User: The target is an HTH gntR-type domain-containing protein from Catellatospora, possibly a single domain of it.

Target sequence: MPISPPYAANIIADIRRQIAAGELKSGDQLPSLPALREHYGCSLGSVRNALDRLKASGELTSHQGIGYFVP

Starting antibody Fv, with VH and VL each numbered sequentially: VH: QVQLVQSGAEVKKPGSSVKVSCKASGYSSTNYDIHWVRQAPGQGLEWIGWIVLKTGAKEYNEKFKGKATITADESTNTAYMELSSLRSEDTAVYYCARATWDGALEYWGQGTLVTVSS VL: DIQMTQSPSTLSASVGDRVTITCRSSQSLTDSDGINYLEWYQQKPGKAPKLLIYKGSTLQSGVPARFSGSGSGTEFTLTISSLQPDDFATYYCFQHQFKGETFGQGTKVEVK

A model of the two together, with the target as the first chain:
Amino acid sequence: MPISPPYAANIIADIRRQIAAGELKSGDQLPSLPALREHYGCSLGSVRNALDRLKASGELTSHQGIGYFVP
Amino acid sequence: QVQLVQSGAEVKKPGSSVKVSCKASGYSSTNYDIHWVRQAPGQGLEWIGWIVLKTGAKEYNEKFKGKATITADESTNTAYMELSSLRSEDTAVYYCARATWDGALEYWGQGTLVTVSS
Amino acid sequence: DIQMTQSPSTLSASVGDRVTITCRSSQSLTDSDGINYLEWYQQKPGKAPKLLIYKGSTLQSGVPARFSGSGSGTEFTLTISSLQPDDFATYYCFQHQFKGETFGQGTKVEVK
Repeated sequence: MPISPPYAANIIADIRRQIAAGELKSGDQLPSLPALREHYGCSLGSVRNALDRLKASGELTSHQGIGYFVP
Repeated sequence: QVQLVQSGAEVKKPGSSVKVSCKASGYSSTNYDIHWVRQAPGQGLEWIGWIVLKTGAKEYNEKFKGKATITADESTNTAYMELSSLRSEDTAVYYCARATWDGALEYWGQGTLVTVSS
Repeated sequence: DIQMTQSPSTLSASVGDRVTITCRSSQSLTDSDGINYLEWYQQKPGKAPKLLIYKGSTLQSGVPARFSGSGSGTEFTLTISSLQPDDFATYYCFQHQFKGETFGQGTKVEVK
């Protein structure tokens, strides 16, 4: 069993860090779910869970079939 | 309206290489993934890998590491797959496919037959 | 590595039959929100595969309503409620929940 925080929490924290650091800017499209899965080394579902929570908090927007964006 | 057009069939000798192209057209950005899938005669579908056209980020099926090299040219909206050290068992139809952002293979190229024979 | 096994490998059927194809995975393809990372593809000889169903049960645009998908976890089913002549083809399931995208071995639906 992993002892670290859930993958979704780690992904959320890292995306927040990238936004705060200006590595992800307003209008930027996030990579695809498979690309993020490869980057974070987790399941595609863990990536989606993280992005959906960031969307719910207003930190990301999404367009169905296209992806997630920094507002 | 998205279309994927692949390069034409190839007949190759063992030991040579081949490079298959896959040109995407449509109204989408280049921040999407192109997958490569092969199908040997009479066999099922086998996933080779994917590449993000915009960034060049990629992932390979472990089985194809060292055999296949996937690349992209964002400026022409084209993905490439090169097969090296060709053997007769590399004879197959090679498809490219564009994934939805979620990873479903929504659009497929017409396939490129690569025949390896002496 | 994820194992994907379809059953049956070959199925003989007549027009009008109800056809059921099963796909089993070695690990759950369902996330904690209930989203399934499994697709069904149809392929006819000499043609590229065509996406039929994504996320386990959602019909792709333009796919006839006689096709349906169901299941969760490690077992998924493709059903054709009344087989039509256009439906004689090979069907593949596909997982992308985990690194190393994987097709099932295929199920050929052929004329009885």

Reply: Every structure and every verdict on binding here comes from computation, not from experiment.

User: How does the first candidate, VH Trp50→Gln/Trp101→Leu, fare?

Reply: It comes out behind the starting design in the prediction, and cannot be placed reliably on the target. VH Trp50 normally lies against target Pro34, Ala35 and Glu38. In CDR-H3, Trp101 nestles among target residues including Leu33, Leu51, Ile66 and Tyr68, and hydrogen-bonds to the backbone of Pro31. Smaller side chains probably cannot cover these surfaces, though either replacement could be responsible.

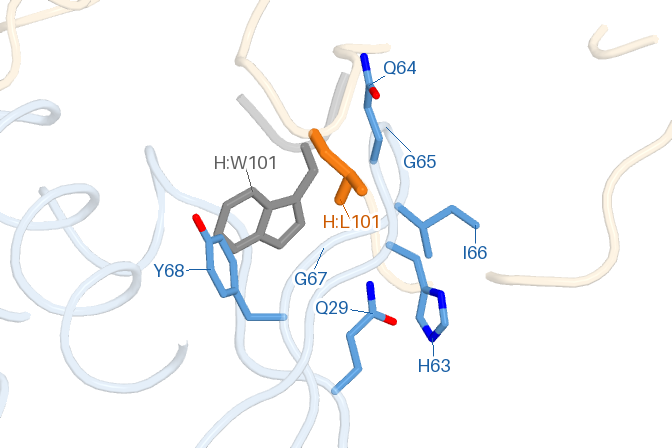
VH Trp101→Leu, overlaid on the earlier pose near target Ile66, Gly67 and Tyr68, with the old side chain gray, the new one orange and target residues blue. Throughout, dashed lines are the polar contacts of just the one model drawn; some don't hold up in repeat predictions, and the text doesn't count them.

User: What about VH Ala57→Leu/Glu59→Arg, in CDR-H2?

Reply: This pair comes out ahead in the prediction and becomes the working design. VH Ala57 has no stable contact, whereas leucine reaches target Ala35. Reversing the charge at VH 59 trades a salt bridge with target Arg37 for one with Glu38. Target Arg48 also switches partners, from VH Asp102 to VL Asp31 and Asp33. Added packing and rearranged charge pairs may both contribute.

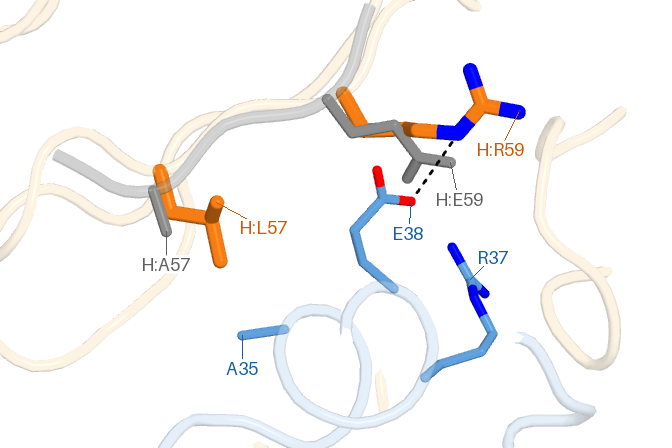
VH Ala57→Leu/Glu59→Arg beside target Ala35, Arg37 and Glu38.

User: And VL Asp31→Thr/Asp33→Tyr?

Reply: The prediction puts it behind the working design, with no dependable pose. Both CDR-L1 aspartates form salt bridges with target Arg48, and VL Asp31 also rests against target Gly45. Neutral replacements cannot balance the arginine's charge, which may explain the setback.

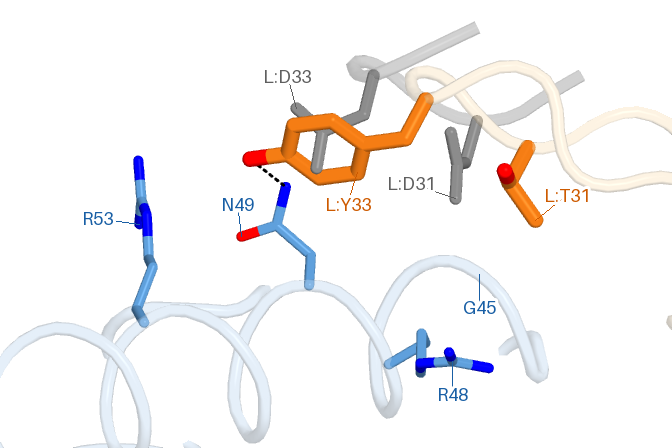
VL Asp31→Thr/Asp33→Tyr near target Gly45, Arg48 and Asn49.

User: What happens with VH Asp102→Gly/VL Glu101→Gln?

Reply: It comes out behind, and its modelled position is uncertain. Glycine removes the side chain that lies against target Leu33 and may loosen CDR-H3, while glutamine gives up a salt bridge with target Arg37. This candidate cannot separate the two effects.

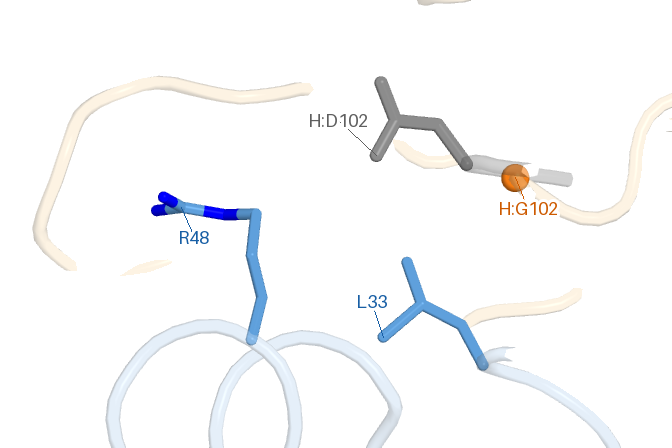
VH Asp102→Gly with target Leu33 and Arg48.

User: How about VH Asp102→Thr alone?

Reply: It comes out about level, so the working design stays. Threonine sits against target Leu33 as aspartate does, although VL Gln97 loses its contact with target Ser43. The negative charge seems dispensable in this design, perhaps because CDR-L1 already pairs with target Arg48.

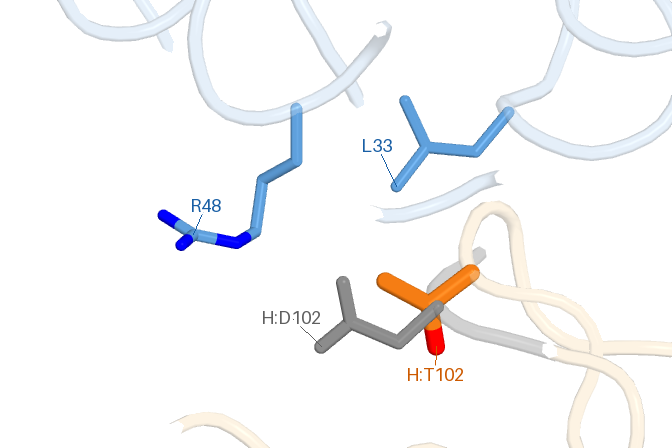
VH Asp102→Thr next to target Leu33 and Arg48.

User: What does VL Gln97→Ser do?

Reply: It moves ahead in the prediction and is carried forward. In CDR-L3, the glutamine touches target Ser43 and hydrogen-bonds to the backbone of Leu44 and Gly45. Serine instead bonds to target Arg37 through its own backbone. VL Asp31 takes over the bond to Gly45 and leaves target Arg48, which pairs with VH Asp102 again. VH Leu57 gains contact with target Glu38, while VH Asn31 loses a hydrogen bond to target Gln29. The shorter side chain may let the loops settle more comfortably.

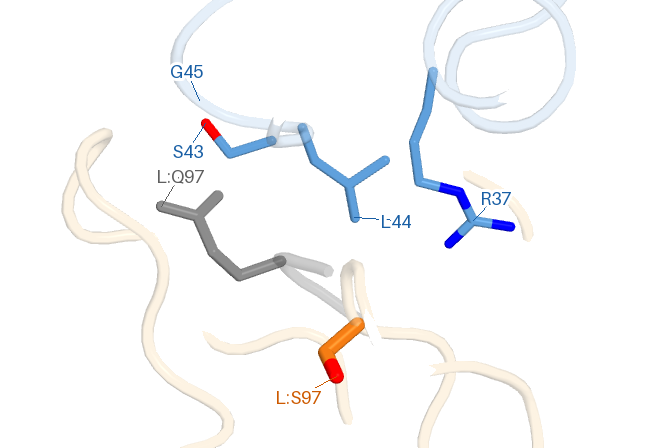
VL Gln97→Ser with target Arg37, Ser43, Leu44 and Gly45.

User: What if VL Asp31→Thr/Asp33→Tyr is made on this working design?

Reply: This time it falls far behind, again without a trustworthy pose. VL Asp31 now hydrogen-bonds to target Ser43 and the Gly45 backbone, while VL Asp33 lies against target Gly45 and forms a salt bridge with Arg48. Both attempts suggest that this patch favors small acidic residues, without showing which matters more.

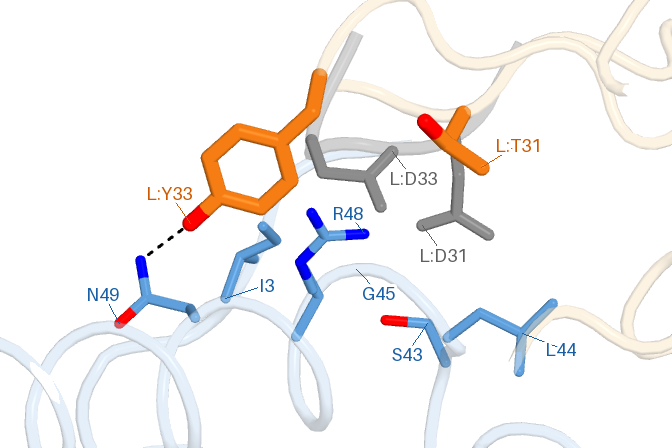
VL Asp31→Thr/Asp33→Tyr near target Ser43, Leu44, Gly45 and Arg48.

User: And VL His96→Ser?

Reply: The predicted result is essentially a tie, and histidine stays. Its backbone hydrogen-bonds to target Arg37, whereas serine only grazes Pro34 and Arg37. VL Phe98 picks up a backbone bond to that arginine and a contact with target Leu44, while both CDR-L1 aspartates lose contacts with target Gly45. The gains and losses may cancel.

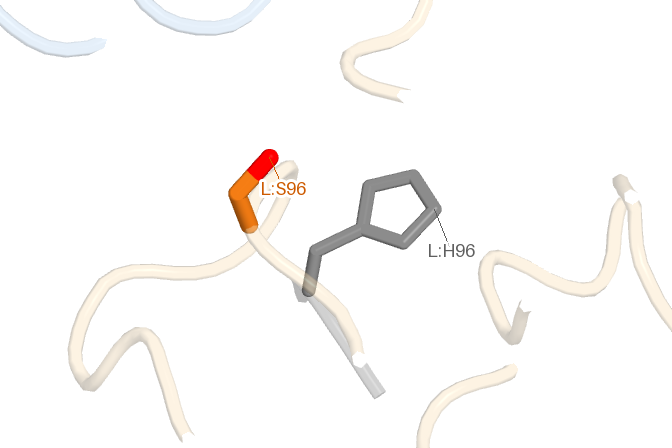
VL His96→Ser, with no target residue close enough to draw.

User: Where does VH Ala104→Glu/VL Thr58→Ser land?

Reply: Ahead in the prediction, so both replacements join the working design. Neither position, in CDR-H3 and CDR-L2 respectively, touches the target consistently before or after. The contacts do not explain the gain, and neither replacement can be credited alone.

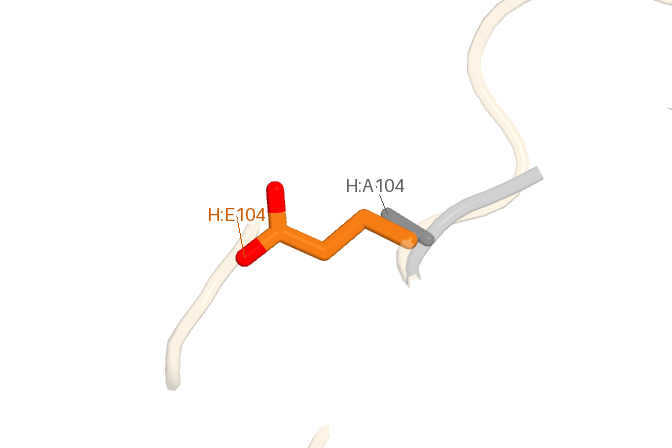
VH Ala104→Glu, with no target residue near enough to show.

User: How does VH Asn31→Tyr/VL Tyr37→Phe compare?

Reply: It comes out far behind, with no reliable placement. VH Asn31, in CDR-H1, rests against target Gln29, where tyrosine may be too bulky. VL Tyr37, in CDR-L1, contacts target Leu33 and Leu44 and hydrogen-bonds to Arg48, using a hydroxyl that phenylalanine lacks. Either replacement could account for the drop.

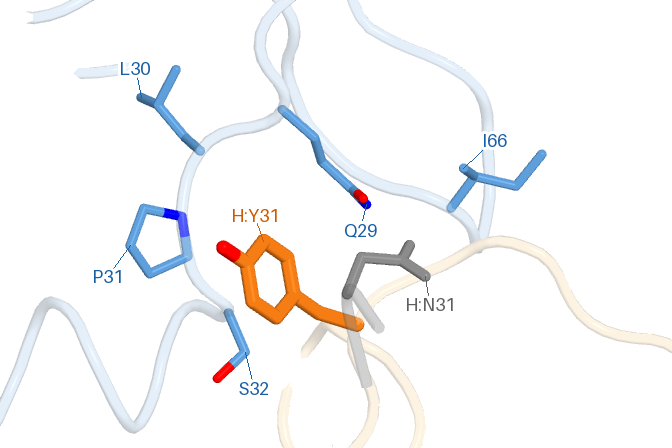
VH Asn31→Tyr near target Gln29, Leu30, Pro31 and Ser32.

User: What about VH Gly103→Ser/VL Tyr54→Val?

Reply: The prediction leaves it well behind. Serine in CDR-H3 presses against target Pro34, which glycine only brushes, and valine loses the framework tyrosine's faint contact with target Gln64. VL His96 gains a backbone bond to target Arg37, but VL Asp33 loses its packing and its salt bridge with target Arg48. Either replacement might shift the loops enough to break that pairing.

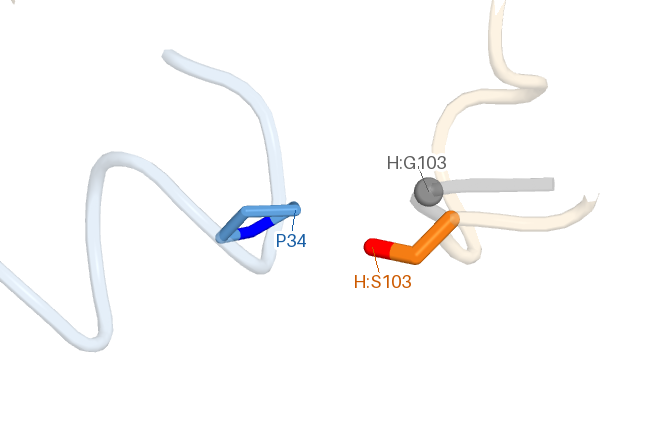
VH Gly103→Ser beside target Pro34.

User: And VH Leu57→Lys/VL Phe98→Trp?

Reply: This candidate trails by a wide margin in the prediction. Lysine only skims target Ala35, where leucine fits closely, and tryptophan contacts target Ser43 in place of Cys42. Both CDR-L1 aspartates lose contacts with target Gly45, and VL Asp33 ends up near the like-charged target Asp52. Lost nonpolar packing and a displaced light chain are both plausible causes, despite a few new contacts elsewhere.

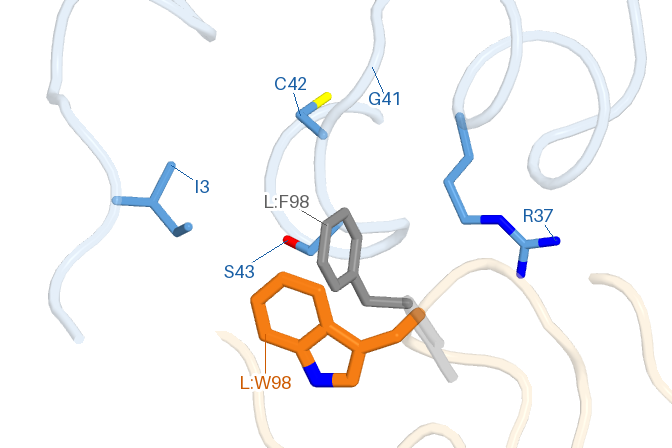
VL Phe98→Trp near target Arg37, Cys42 and Ser43.

User: What does VL Glu101→Gln do by itself?

Reply: It comes out ahead and becomes the working design. Glutamate's salt bridge with target Arg37 disappears, and glutamine makes no lasting contact. However, VL Lys99 now lies against that arginine, and VH Arg59 no longer sits close to its like charge. VH Trp101 gives up some packing on target Pro31. The rearrangement around Arg37 may outweigh the lost bridge. The earlier pairing with VH Asp102→Gly came out behind, but the rest of the design also differed then.

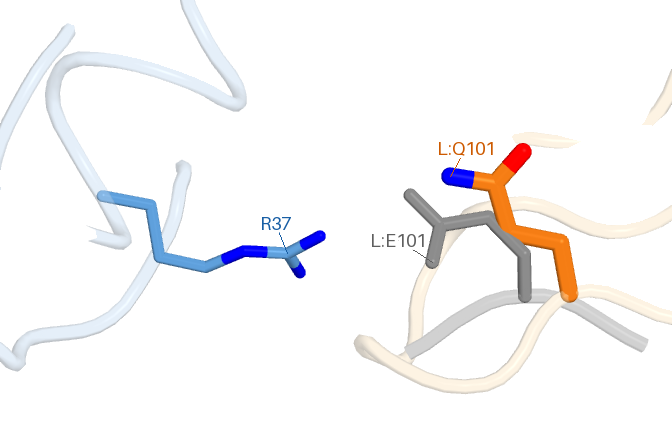
VL Glu101→Gln with target Arg37.

User: How does VL Phe98→Leu fare?

Reply: It lands behind in the prediction. Both side chains make only glancing contact with target Arg37. VL Ser32 gains a hydrogen bond to target Ser43, but VL Lys99 loses its contact with Arg37, so phenylalanine may help by positioning its neighbor.

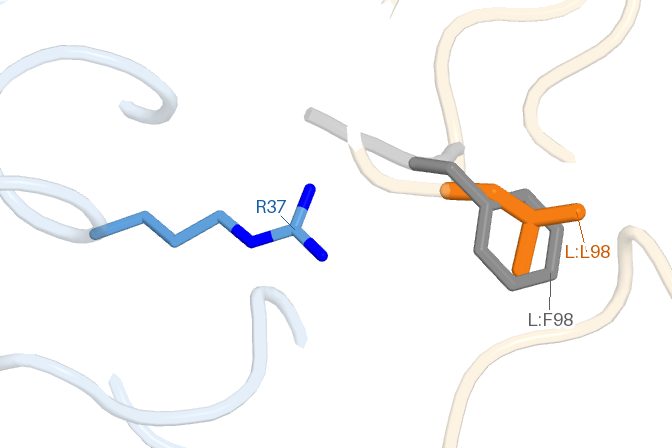
VL Phe98→Leu near target Arg37.

User: And VH Thr100→Glu?

Reply: It comes out far behind. Threonine just brushes target Gly65, and glutamate reaches Ile66 too, without forming a salt bridge. The adjacent VH Trp101 loses its backbone bond to target Gly65, VH Trp50 leaves target Pro34, and VL Lys99 leaves target Arg37. Although VL Asp31 gains a bond to the target's Leu44 backbone, a longer, charged side chain here appears to unsettle both tryptophans.

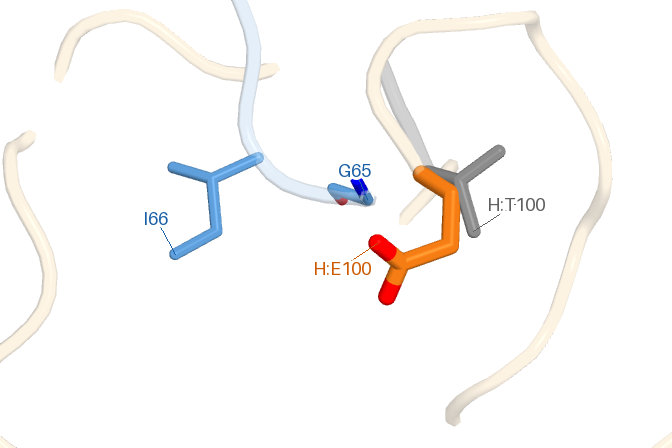
VH Thr100→Glu beside target Gly65 and Ile66.

User: What about VL Tyr37→Phe alone?

Reply: The prediction puts it far behind, with no convincing pose. Phenylalanine keeps a ring that could lie against target Leu33 and Leu44, but lacks the hydroxyl for bonding to Arg48. That hydrogen bond therefore looks important. This replacement could be enough to explain the earlier drop with VH Asn31→Tyr, whose own effect remains unknown.

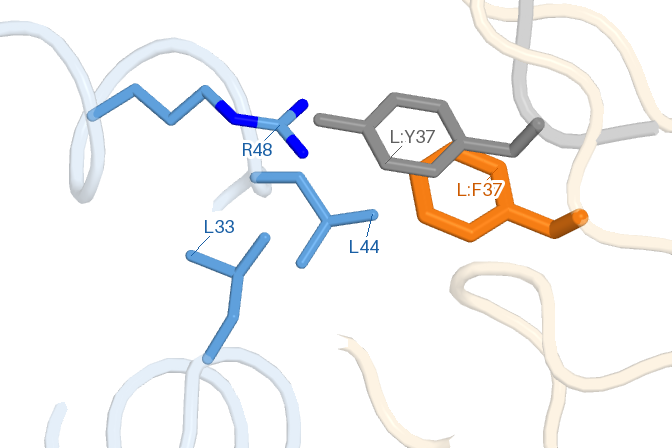
VL Tyr37→Phe with target Leu33, Leu44 and Arg48.

User: Which design is best overall?

Reply: The one carrying VH Ala57→Leu/Glu59→Arg/Ala104→Glu and VL Thr58→Ser/Gln97→Ser/Glu101→Gln. It comes out far ahead of the start in the prediction, with a confidently modelled interface.

Its sequence: VH: QVQLVQSGAEVKKPGSSVKVSCKASGYSSTNYDIHWVRQAPGQGLEWIGWIVLKTGLKRYNEKFKGKATITADESTNTAYMELSSLRSEDTAVYYCARATWDGELEYWGQGTLVTVSS VL: DIQMTQSPSTLSASVGDRVTITCRSSQSLTDSDGINYLEWYQQKPGKAPKLLIYKGSSLQSGVPARFSGSGSGTEFTLTISSLQPDDFATYYCFQHSFKGQTFGQGTKVEVK

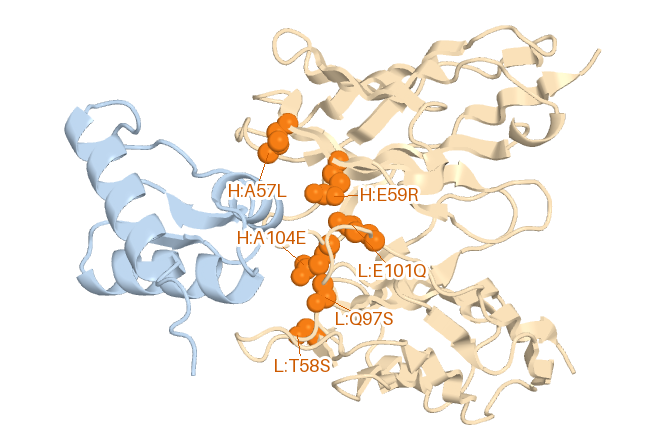
The whole final complex, with the target pale blue, the binder pale orange and the side chains that differ from the start as orange spheres.

User: So what does this target want from a binder?

Reply: The predictions favor large aromatic residues at the center: VH Trp101 among target Leu33, Leu51, Ile66 and Tyr68, and VH Trp50 over target Pro34, Ala35 and Glu38, although these were only replaced together. Beside them, a nonpolar VH Leu57 on target Ala35 and a positive VH Arg59 at target Glu38 are favored as a pair. VH Asn31 and Asp33 add hydrogen bonds to target Gln29 and Ser32.

Around target Arg48, the predictions favor acidic and hydrogen-bonding partners: the hydroxyl of VL Tyr37, and VL Asp33, with VL Asp31 holding the nearby Gly45 backbone. VH Asp102 also pairs with Arg48, though threonine is tolerated there in an earlier design. Near target Arg37, they favor a small serine at VL 97, phenylalanine over leucine at VL 98, and neutral glutamine at VL 101, so a salt bridge is not always worth keeping.

They argue against removing the VL Tyr37 hydroxyl, replacing both CDR-L1 aspartates, shrinking both tryptophans or putting glutamate at VH 100. The pairs VH Gly103→Ser/VL Tyr54→Val and VH Leu57→Lys/VL Phe98→Trp are also disfavored, and both disturb the modelled CDR-L1 contacts around target Gly45.